Fitting a nanobody to a quinol monooxygenase

The surface that the nanobody covered on its target, a quinol monooxygenase, lay mostly along a helix where glutamates and a glutamine stood among hydrophobic side chains. It extended onto nearby strands bearing valine, isoleucine and arginine. All structures and binding outcomes described here were computed, and none was measured.

Target sequence: MENVVITAVLSSKPGMEESLYKVLQKVVEPSRNEEGCMTYQLHQSLDDVGTFIFYEIWKNEEAVQSHIMSEHYKAYREQAESLIETRHVYRMKMV

Starting nanobody: QVQLVESGGGLVQPGRSLRLSCAASGYTISTELMAWYRQAPGKQRELVASISSSGITAYADSVKGRFTISRDNGKNTVYLQMNSLKPEDTAVYYCNVVYENYWGQGTQVTVSS

Modelled complex:
Amino acid sequence: MENVVITAVLSSKPGMEESLYKVLQKVVEPSRNEEGCMTYQLHQSLDDVGTFIFYEIWKNEEAVQSHIMSEHYKAYREQAESLIETRHVYRMKMV
Amino acid sequence: QVQLVESGGGLVQPGRSLRLSCAASGYTISTELMAWYRQAPGKQRELVASISSSGITAYADSVKGRFTISRDNGKNTVYLQMNSLKPEDTAVYYCNVVYENYWGQGTQVTVSS
């Protein structure tokens, strides 16, 4: 049974960088507290303050299913929707 | 080119059933975590149901016991069986490949007397 490694890359709309940061920051600790969460990290680009990355490792797909059904995930998606220009999600492996 | 096409929506009376289909082309969904979302007018898009690559399902509380997500990997298709429909189920329903953020165009479901 393989861990699920996810990278989510988000870009804010112009002028929404700080607002997006505050929304994304709120979801970190609740996600880390989920039973199936092995890693949940928020990174901000040094050269583009409106670009953010979530780096996530989940125990299995069931943990991802629980995460996307959670209250904190729903709140993050609701609050971020109007602030985000782009969002791309990648399933990853270490090479 | 990846394409997800939802179908099966319509206008129905409360208490009736509909079955939505999501057919994928240009992309094999058999190994994917798939989801159905819905968006009512003036509301944010909300997760309704998901199905893992191994067939494990999960549901939002508002639809649990009434909706069933399933997949037919031979047809590269995901389904949402919606029973006991209520006016609050009225929304555009979207199919989604969770890991790749692929979305369909949506299919309208309207529950009204």
């Amino acid at each position: 049974m393989e861990n699920v490694v996810i990278t989510a890359v988000l870009s804010s709309k112009p002028g929404m960088e700080e607002s997006l940061y505050k929304v994304l920051q709120k979801v970190v600790e609740p996600s880390r507290n989920e039973e199936g969460c092995m890693t949940y990290q928020l990174h901000q680009s040094l050269d583009d303050v409106g670009t953010f990355i979530f780096y996530e490792i989940w125990k299995n797909e069931e943990a991802v299913q629980s995460h996307i059904m959670s209250e904190h995930y729903k709140a993050y998606r609701e609050q971020a929707e109007s602030l985000i220009e782009t969002r791309h999600v990648y399933r990853m492996k270490m090479v | 080119q990846v394409q997800l096409v939802e179908s099966g929506g319509g206008l129905v009376q409360p208490g009736r059933s509909l079955r939505l289909s999501c057919a994928a082309s240009g992309y094999t969904i058999s190994t994917e975590l798939m989801a159905w979302y819905r968006q009512a007018p003036g509301k944010q898009r909300e997760l309704v149901a998901s199905i893992s690559s191994s067939g494990i399902t999960a549901y939002a509380d508002s639809v649990k016991g009434r909706f069933t997500i399933s997949r037919d990997n031979g047809k590269n298709t995901v389904y949402l069986q919606m029973n006991s429909l209520k006016p609050e189920d009225t929304a555009v329903y979207y199919c989604n490949v969770v890991y790749e953020n692929y979305w369909g165009q949506g299919t309208q479901v309207t529950v009204s007397s």

Residues are numbered sequentially along each chain, without an antibody scheme. The starting nanobody used all three binding loops, or CDRs. In CDR1, L33 rested on target V64 and Q65. In CDR2, S50, S52, S53, I56 and A58 lined the helix at target E61, E62, Q65 and M69. In CDR3, Y99 linked target E61 to the strands, and N101 reached target R87. From the framework, L47 covered target I68 and M69, while Q44 touched target E78. Each step mutated the best design so far, the incumbent, and was judged against it.

The first step, A58→M in CDR2, strengthened the modelled interaction. Alanine had touched target M69, whereas methionine lay against target E62 and Q65. Its long, flexible side chain probably suited the methylene groups of these polar residues. Elsewhere, binder V98 gained contact with target I68, and binder N101 lost its hydrogen bond to the backbone of target R87. This variant became the incumbent.

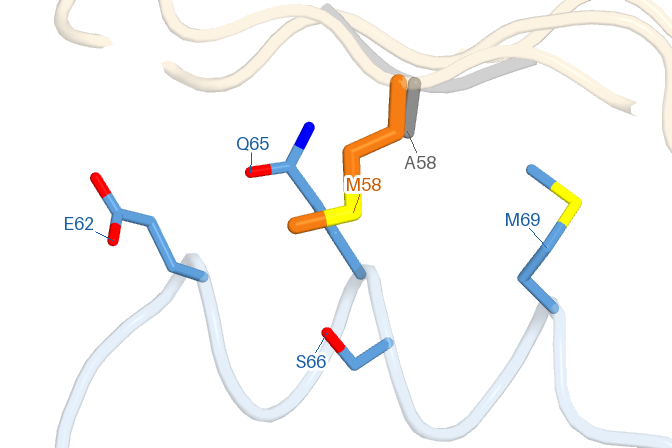
Binder A58→M, with the old side chain in gray, the new one in orange, and target E62, Q65, S66 and M69 in blue. Dashes in these pictures mark polar contacts in a single prediction; a bond that most other predictions lack is treated as absent in the text.

With M58→Q at the same position, the modelled interaction got weaker. Glutamine stayed against target Q65 and formed a hydrogen bond to target S66, but gave up the packing on E62. An amide must shed water to make such a bond, so the gain may not have repaid the lost nonpolar contact. M58 was kept.

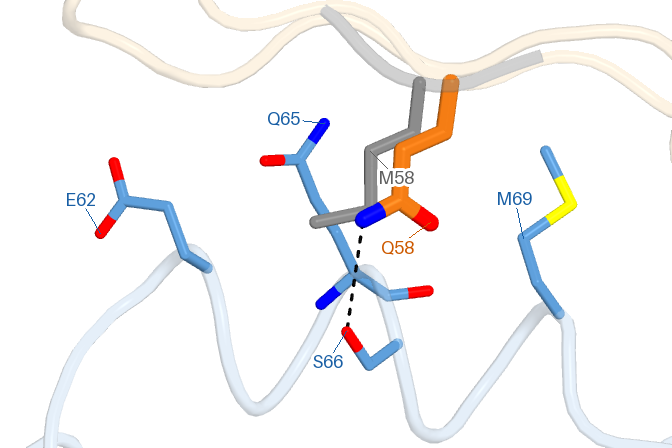
Binder M58→Q beside target E62, Q65, S66 and M69.

Next came E32→N/L33→A/I56→L, spanning CDR1 and CDR2, and the modelled interaction became much weaker. Binder E32 had only grazed target E61, but L33 had covered target V64 and Q65, and I56 had packed against target E62 with its backbone bonded to Q65. The variant could not be placed reliably on the target, so its contacts were unknown. Shortening L33 was a plausible cause, though this step did not isolate it.

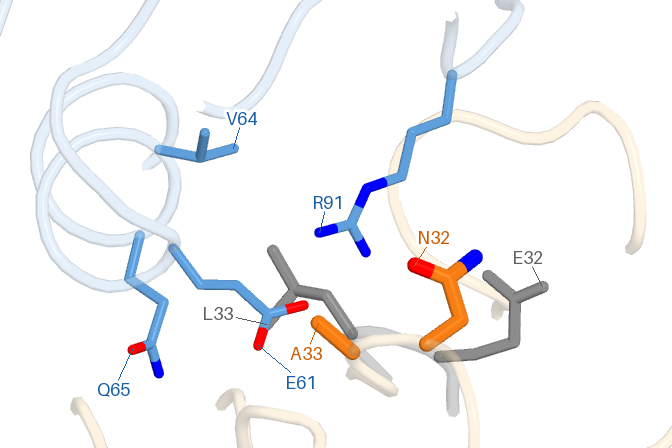
Binder E32→N/L33→A, overlaid on the incumbent's pose, near target E61, V64, Q65 and R91.

L33→A/S53→R/E100→D changed a residue in each loop and also greatly weakened the modelled interaction, leaving no dependable binding geometry. Besides trimming the leucine, it put a bulky arginine where binder S53 had bonded to target E61 through both backbone and hydroxyl. Binder E100 had scarcely reached target V89. Any attraction between the arginine and E61 was evidently too little to sustain the combination.

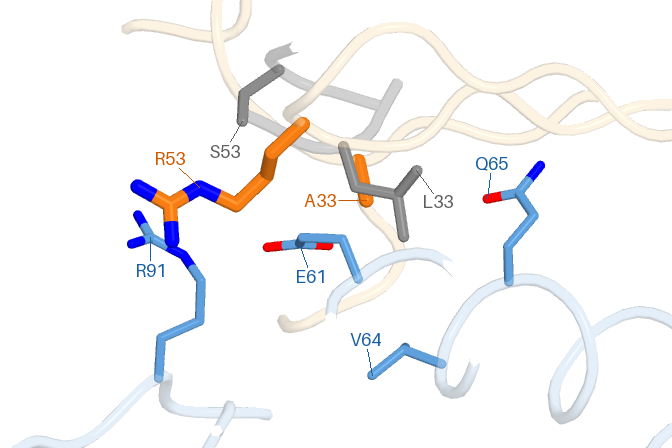
Binder L33→A/S53→R with target E61, V64, Q65 and R91.

S53→G in CDR2 left the modelled interaction essentially unchanged. Glycine lost the side-chain hydrogen bond to target E61 but preserved the backbone one. This suggested that the hydroxyl added little and that the position of the main chain mattered more. With no clear gain, the incumbent kept its serine.

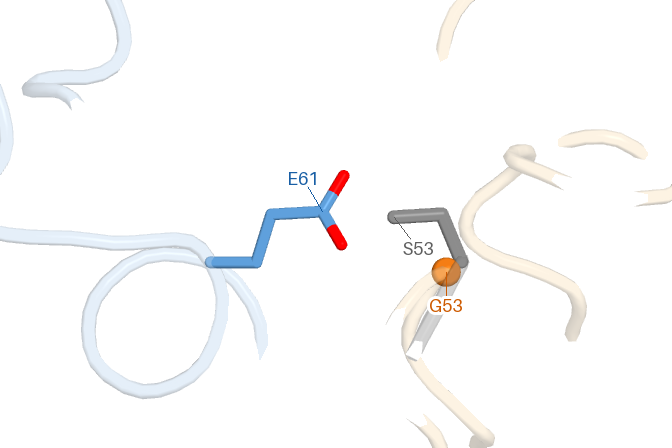
Binder S53→G next to target E61.

One residue along, S54→P made the modelled interaction weaker. Serine and proline both merely brushed target E61, so the contacts did not explain the loss. Proline restricts the backbone and lacks an amide hydrogen, either of which might have unsettled the loop.

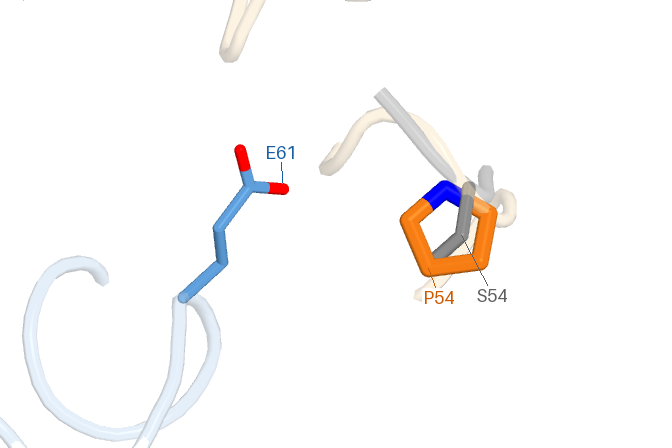
Binder S54→P near target E61.

The modelled interaction weakened sharply with S52→Q, also in CDR2. The small serine had sat directly against target E61, and with glutamine no trustworthy arrangement of the complex emerged. The likeliest reading was that the loop approached the helix too closely here to admit the longer side chain.

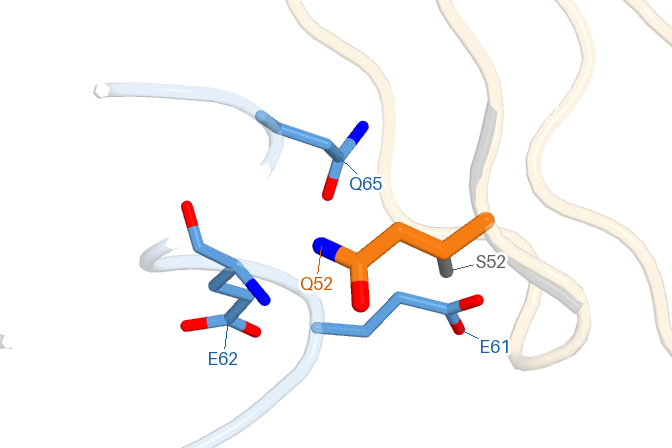
Binder S52→Q, superimposed on the incumbent's pose, with target E61, E62 and Q65.

L33→A was then tried alone, and the modelled interaction was far weaker. Leucine had rested on target V64 and Q65, while the alanine variant had no well-defined placement. A methyl group presumably could not fill the space between CDR1 and the helix. This mutation was enough to account for the two earlier combinations containing it, although their other mutations were not thereby shown to be harmless.

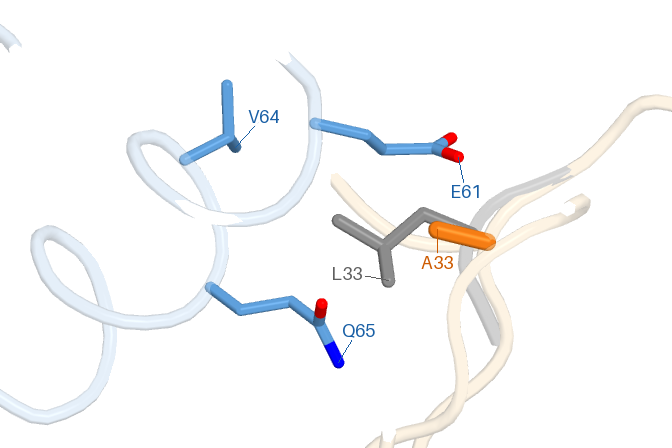
Binder L33→A, set on the incumbent's pose, facing target E61, V64 and Q65.

S50→D/S52→G/N101→Y, in CDR2 and CDR3, gave a much weaker modelled interaction. Binder S50 had been hydrogen-bonded to target Q65, S52 had touched target E61, and N101 had been just within reach of target R87. No reliable new contacts could be assigned. Aspartate brought negative charge toward an acidic helix, glycine added flexibility and tyrosine added bulk, and any of these could have contributed.

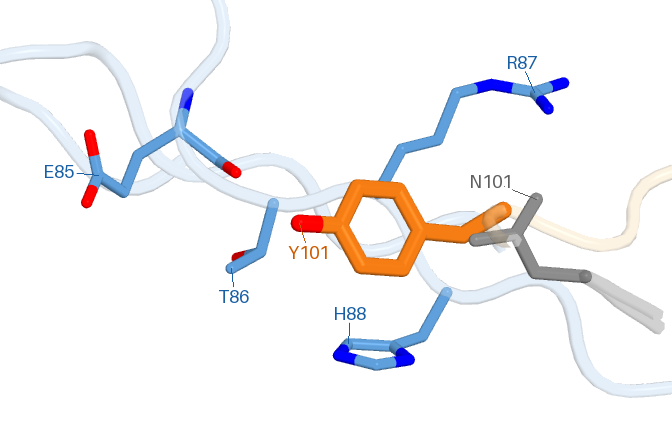
Binder N101→Y, overlaid on the incumbent's pose, beside target E85, T86, R87 and H88.

Introducing three aromatic residues, L33→F/S52→F/S53→W, severely weakened the modelled interaction. The original leucine and serines had fitted against target V64, Q65 and E61, and the variant's position on the target was uncertain. So much added volume probably kept CDR1 and CDR2 from settling onto the helix.

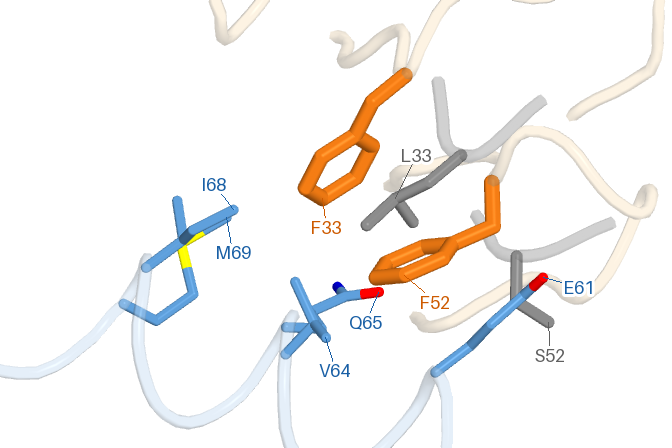
Binder L33→F/S52→F with target E61, V64, Q65, I68 and M69.

After S50→I/S53→R/Y99→E, the modelled interaction was again far weaker, with no credible docked structure. Each mutation removed a hydroxyl that had bonded to the target, at Q65 for S50 and at E61 for the other two. Binder Y99 had also packed against target V4, I6, E61 and R91. Glutamate there would be expected to cover this surface poorly and to repel E61, but its share of the loss could not be separated.

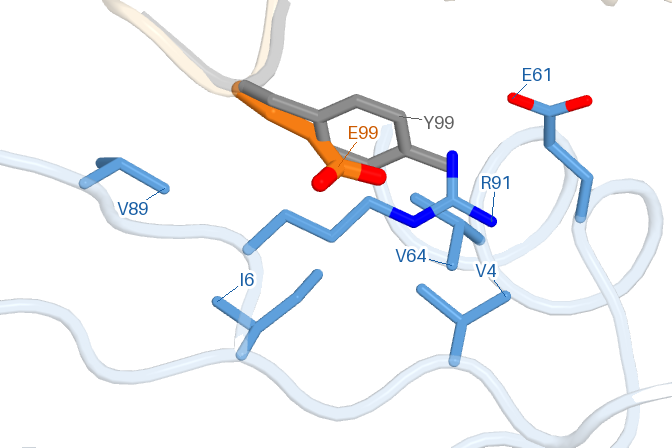
Binder Y99→E, placed on the incumbent's pose, among target V4, I6, E61, V64, V89 and R91.

S53→D/M58→Y/Y99→F likewise made the modelled interaction much weaker, and the binding geometry was unresolved. Phenylalanine retained the ring of binder Y99 but lacked the hydroxyl that had bonded to target E61. Aspartate placed a like charge next to that same glutamate, and a rigid ring replaced the methionine lying on target E62 and Q65. All three were possible causes.

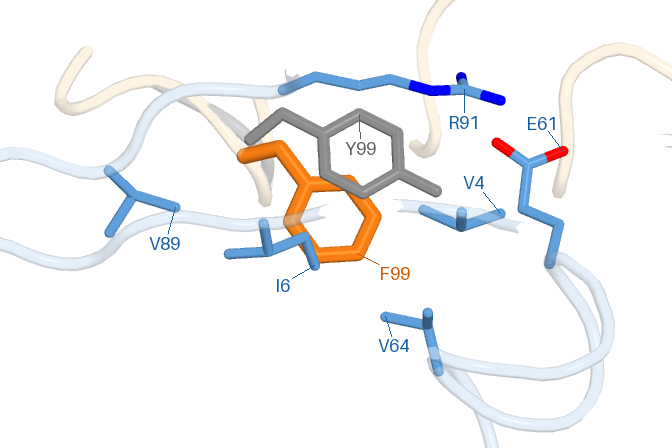
Binder Y99→F, superimposed on the incumbent's pose, with target V4, I6, E61, V64, V89 and R91.

On its own, L33→F weakened the modelled interaction. Phenylalanine kept the contacts with target V64 and Q65 and extended to E61 and I68, while binder V98 lost its hold on I68. The ring may have crowded its neighbour out. Leucine thus appeared to be about the size this site favored, with extra bulk tolerated better than truncation.

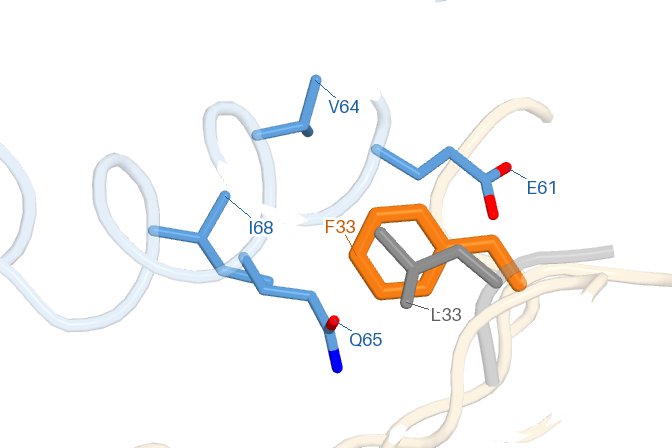
Binder L33→F against target E61, V64, Q65 and I68.

The incumbent still carried only A58→M when S50→T/I56→T/E100→R was applied, and the modelled interaction became much stronger. In CDR2, T50 kept the hydrogen bond to target Q65 and added packing against I68. T56 preserved the contacts of isoleucine while forming a hydrogen bond to target E62. Threonine offers both a hydroxyl and a methyl group, which plausibly suited this mixed surface.

In CDR3, R100 remained as marginal to target V89 as the glutamate had been, although reversing the charge may have helped near an acidic helix. Elsewhere, target R91 gained a hydrogen bond from binder T31 and a salt bridge with binder E32, and binder M58 reached target M69. No single mutation could be credited, and all three were carried forward.

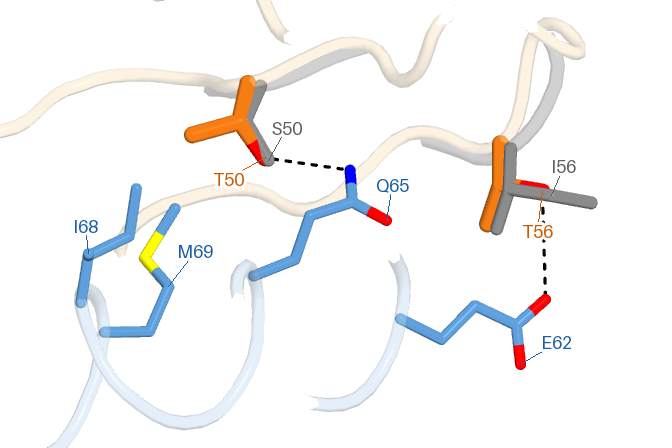
Binder S50→T/I56→T along target E62, Q65, I68 and M69.

Against this new incumbent, L33→Q/S52→T/R100→K produced a far weaker modelled interaction and no dependable complex. Glutamine made polar the side chain resting on target V64 and Q65, while threonine added a branch close to target E61. These seemed likelier causes than the lysine, which conserved the charge at a position hardly touching target V89.

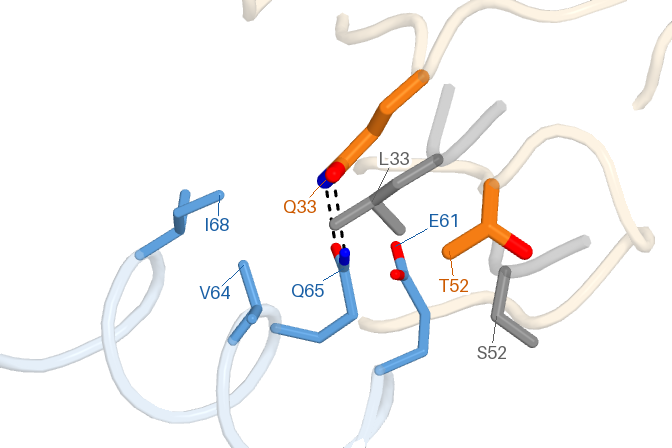
Binder L33→Q/S52→T with target E61, V64, Q65 and I68.

The modelled interaction also got weaker with S53→T/R100→L/N101→S. T53 kept both hydrogen bonds to target E61 and added packing, but L100 made no consistent contact. Binder N101, which in this incumbent bonded to the backbone and side chain of target R87 and touched V89, gave way to a serine that only skimmed R87. Binder T31 and Y99 lost a bond to target R91 and packing on E61, respectively. Together the losses apparently outweighed the gains, which included contacts from binder L33 to target E61 and from binder S54 to target E62.

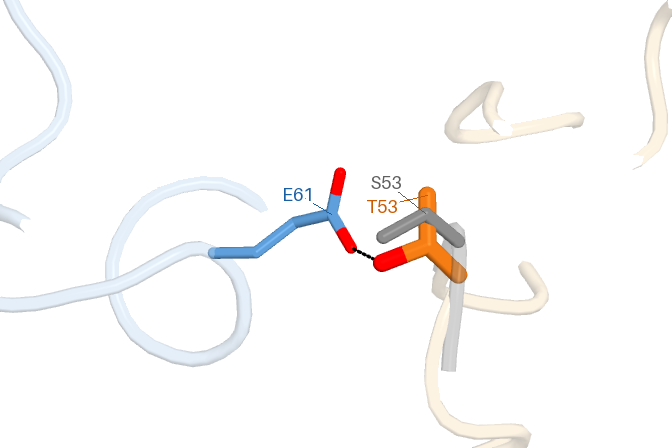
Binder S53→T beside target E61.

V98→W in CDR3 made the modelled interaction stronger. Like valine, tryptophan packed against target I68, and its broad ring may have covered that hydrophobic side chain more fully. Framework Q44 gained hydrogen bonds to target E81 and the backbone of E78. Meanwhile binder T31 lost a hydrogen bond to target R91, and binder L33 and Y99 drew away from target V64 and V4, respectively. These scattered changes suggested a small shift of the whole nanobody. W98 joined the incumbent.

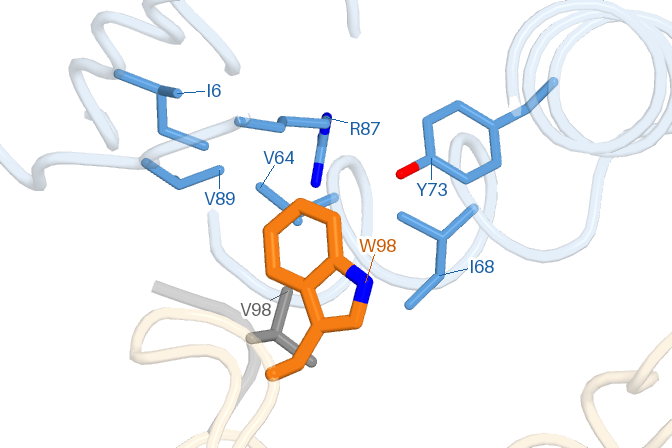
Binder V98→W among target I6, V64, I68, Y73, R87 and V89.

At the adjacent position, Y99→L left the modelled interaction much weaker. Leucine still touched target R91 but lost both the packing and the hydrogen bond to target E61, and renewed contact between binder L33 and target V64 did not compensate. Tyrosine probably had the reach and the polar tip needed to bridge strand and helix, and it was retained.

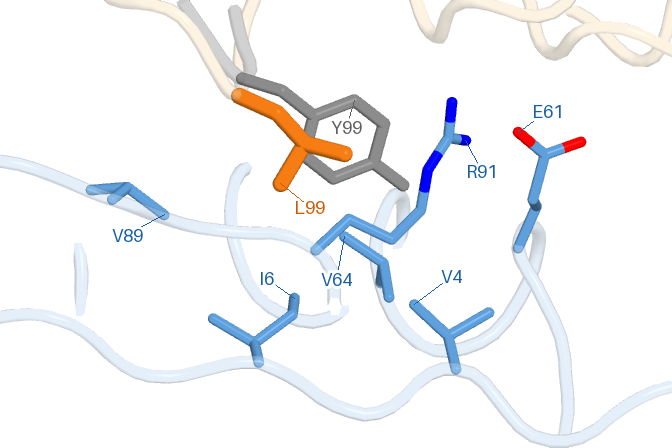
Binder Y99→L with target V4, I6, E61, V64, V89 and R91.

The best design overall was therefore S50→T/I56→T/A58→M/V98→W/E100→R. Its modelled interaction was much stronger than that of the starting nanobody, and its interface was predicted with confidence.

Final nanobody: QVQLVESGGGLVQPGRSLRLSCAASGYTISTELMAWYRQAPGKQRELVATISSSGTTMYADSVKGRFTISRDNGKNTVYLQMNSLKPEDTAVYYCNVWYRNYWGQGTQVTVSS

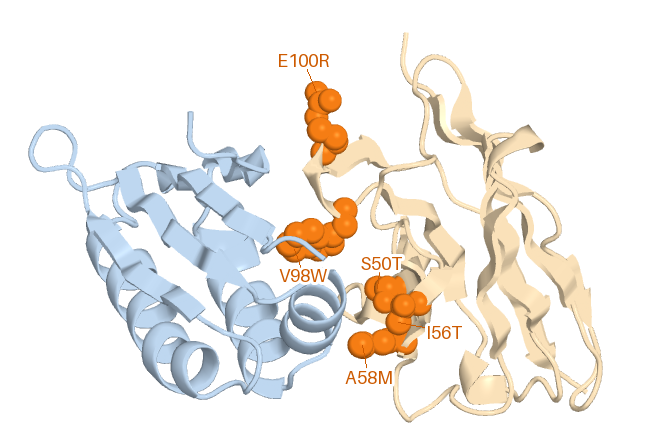
The final complex, with the target in pale blue, the nanobody in pale orange and the side chains that differ from the start as orange spheres.

Taken together, the predictions favored a binder that fitted closely along the target helix from E61 to M69 while holding target R91 on the strands. Single mutations made the clearest case for a medium-sized hydrophobic leucine at binder position 33, a small serine at 52 and tyrosine at 99. They also supported flexible methionine at 58 and tryptophan at 98, over target I68. Threonines at 50 and 56, bonding to target Q65 and E62, were favored as a group with arginine at 100. At 53, the backbone bond to target E61 seemed sufficient. Binder T31, E32, Q44 and L47 completed the interface, though none was tested alone.

The predictions disfavored alanine or phenylalanine at 33, a long side chain at 52, proline at 54, glutamine at 58 and loss of the tyrosine at 99. Combinations that brought new acidic residues or several large rings up against the helix also fared poorly. Added contacts were no guarantee of a gain, and every improvement preserved the existing hydrogen bonds to target E61 and Q65.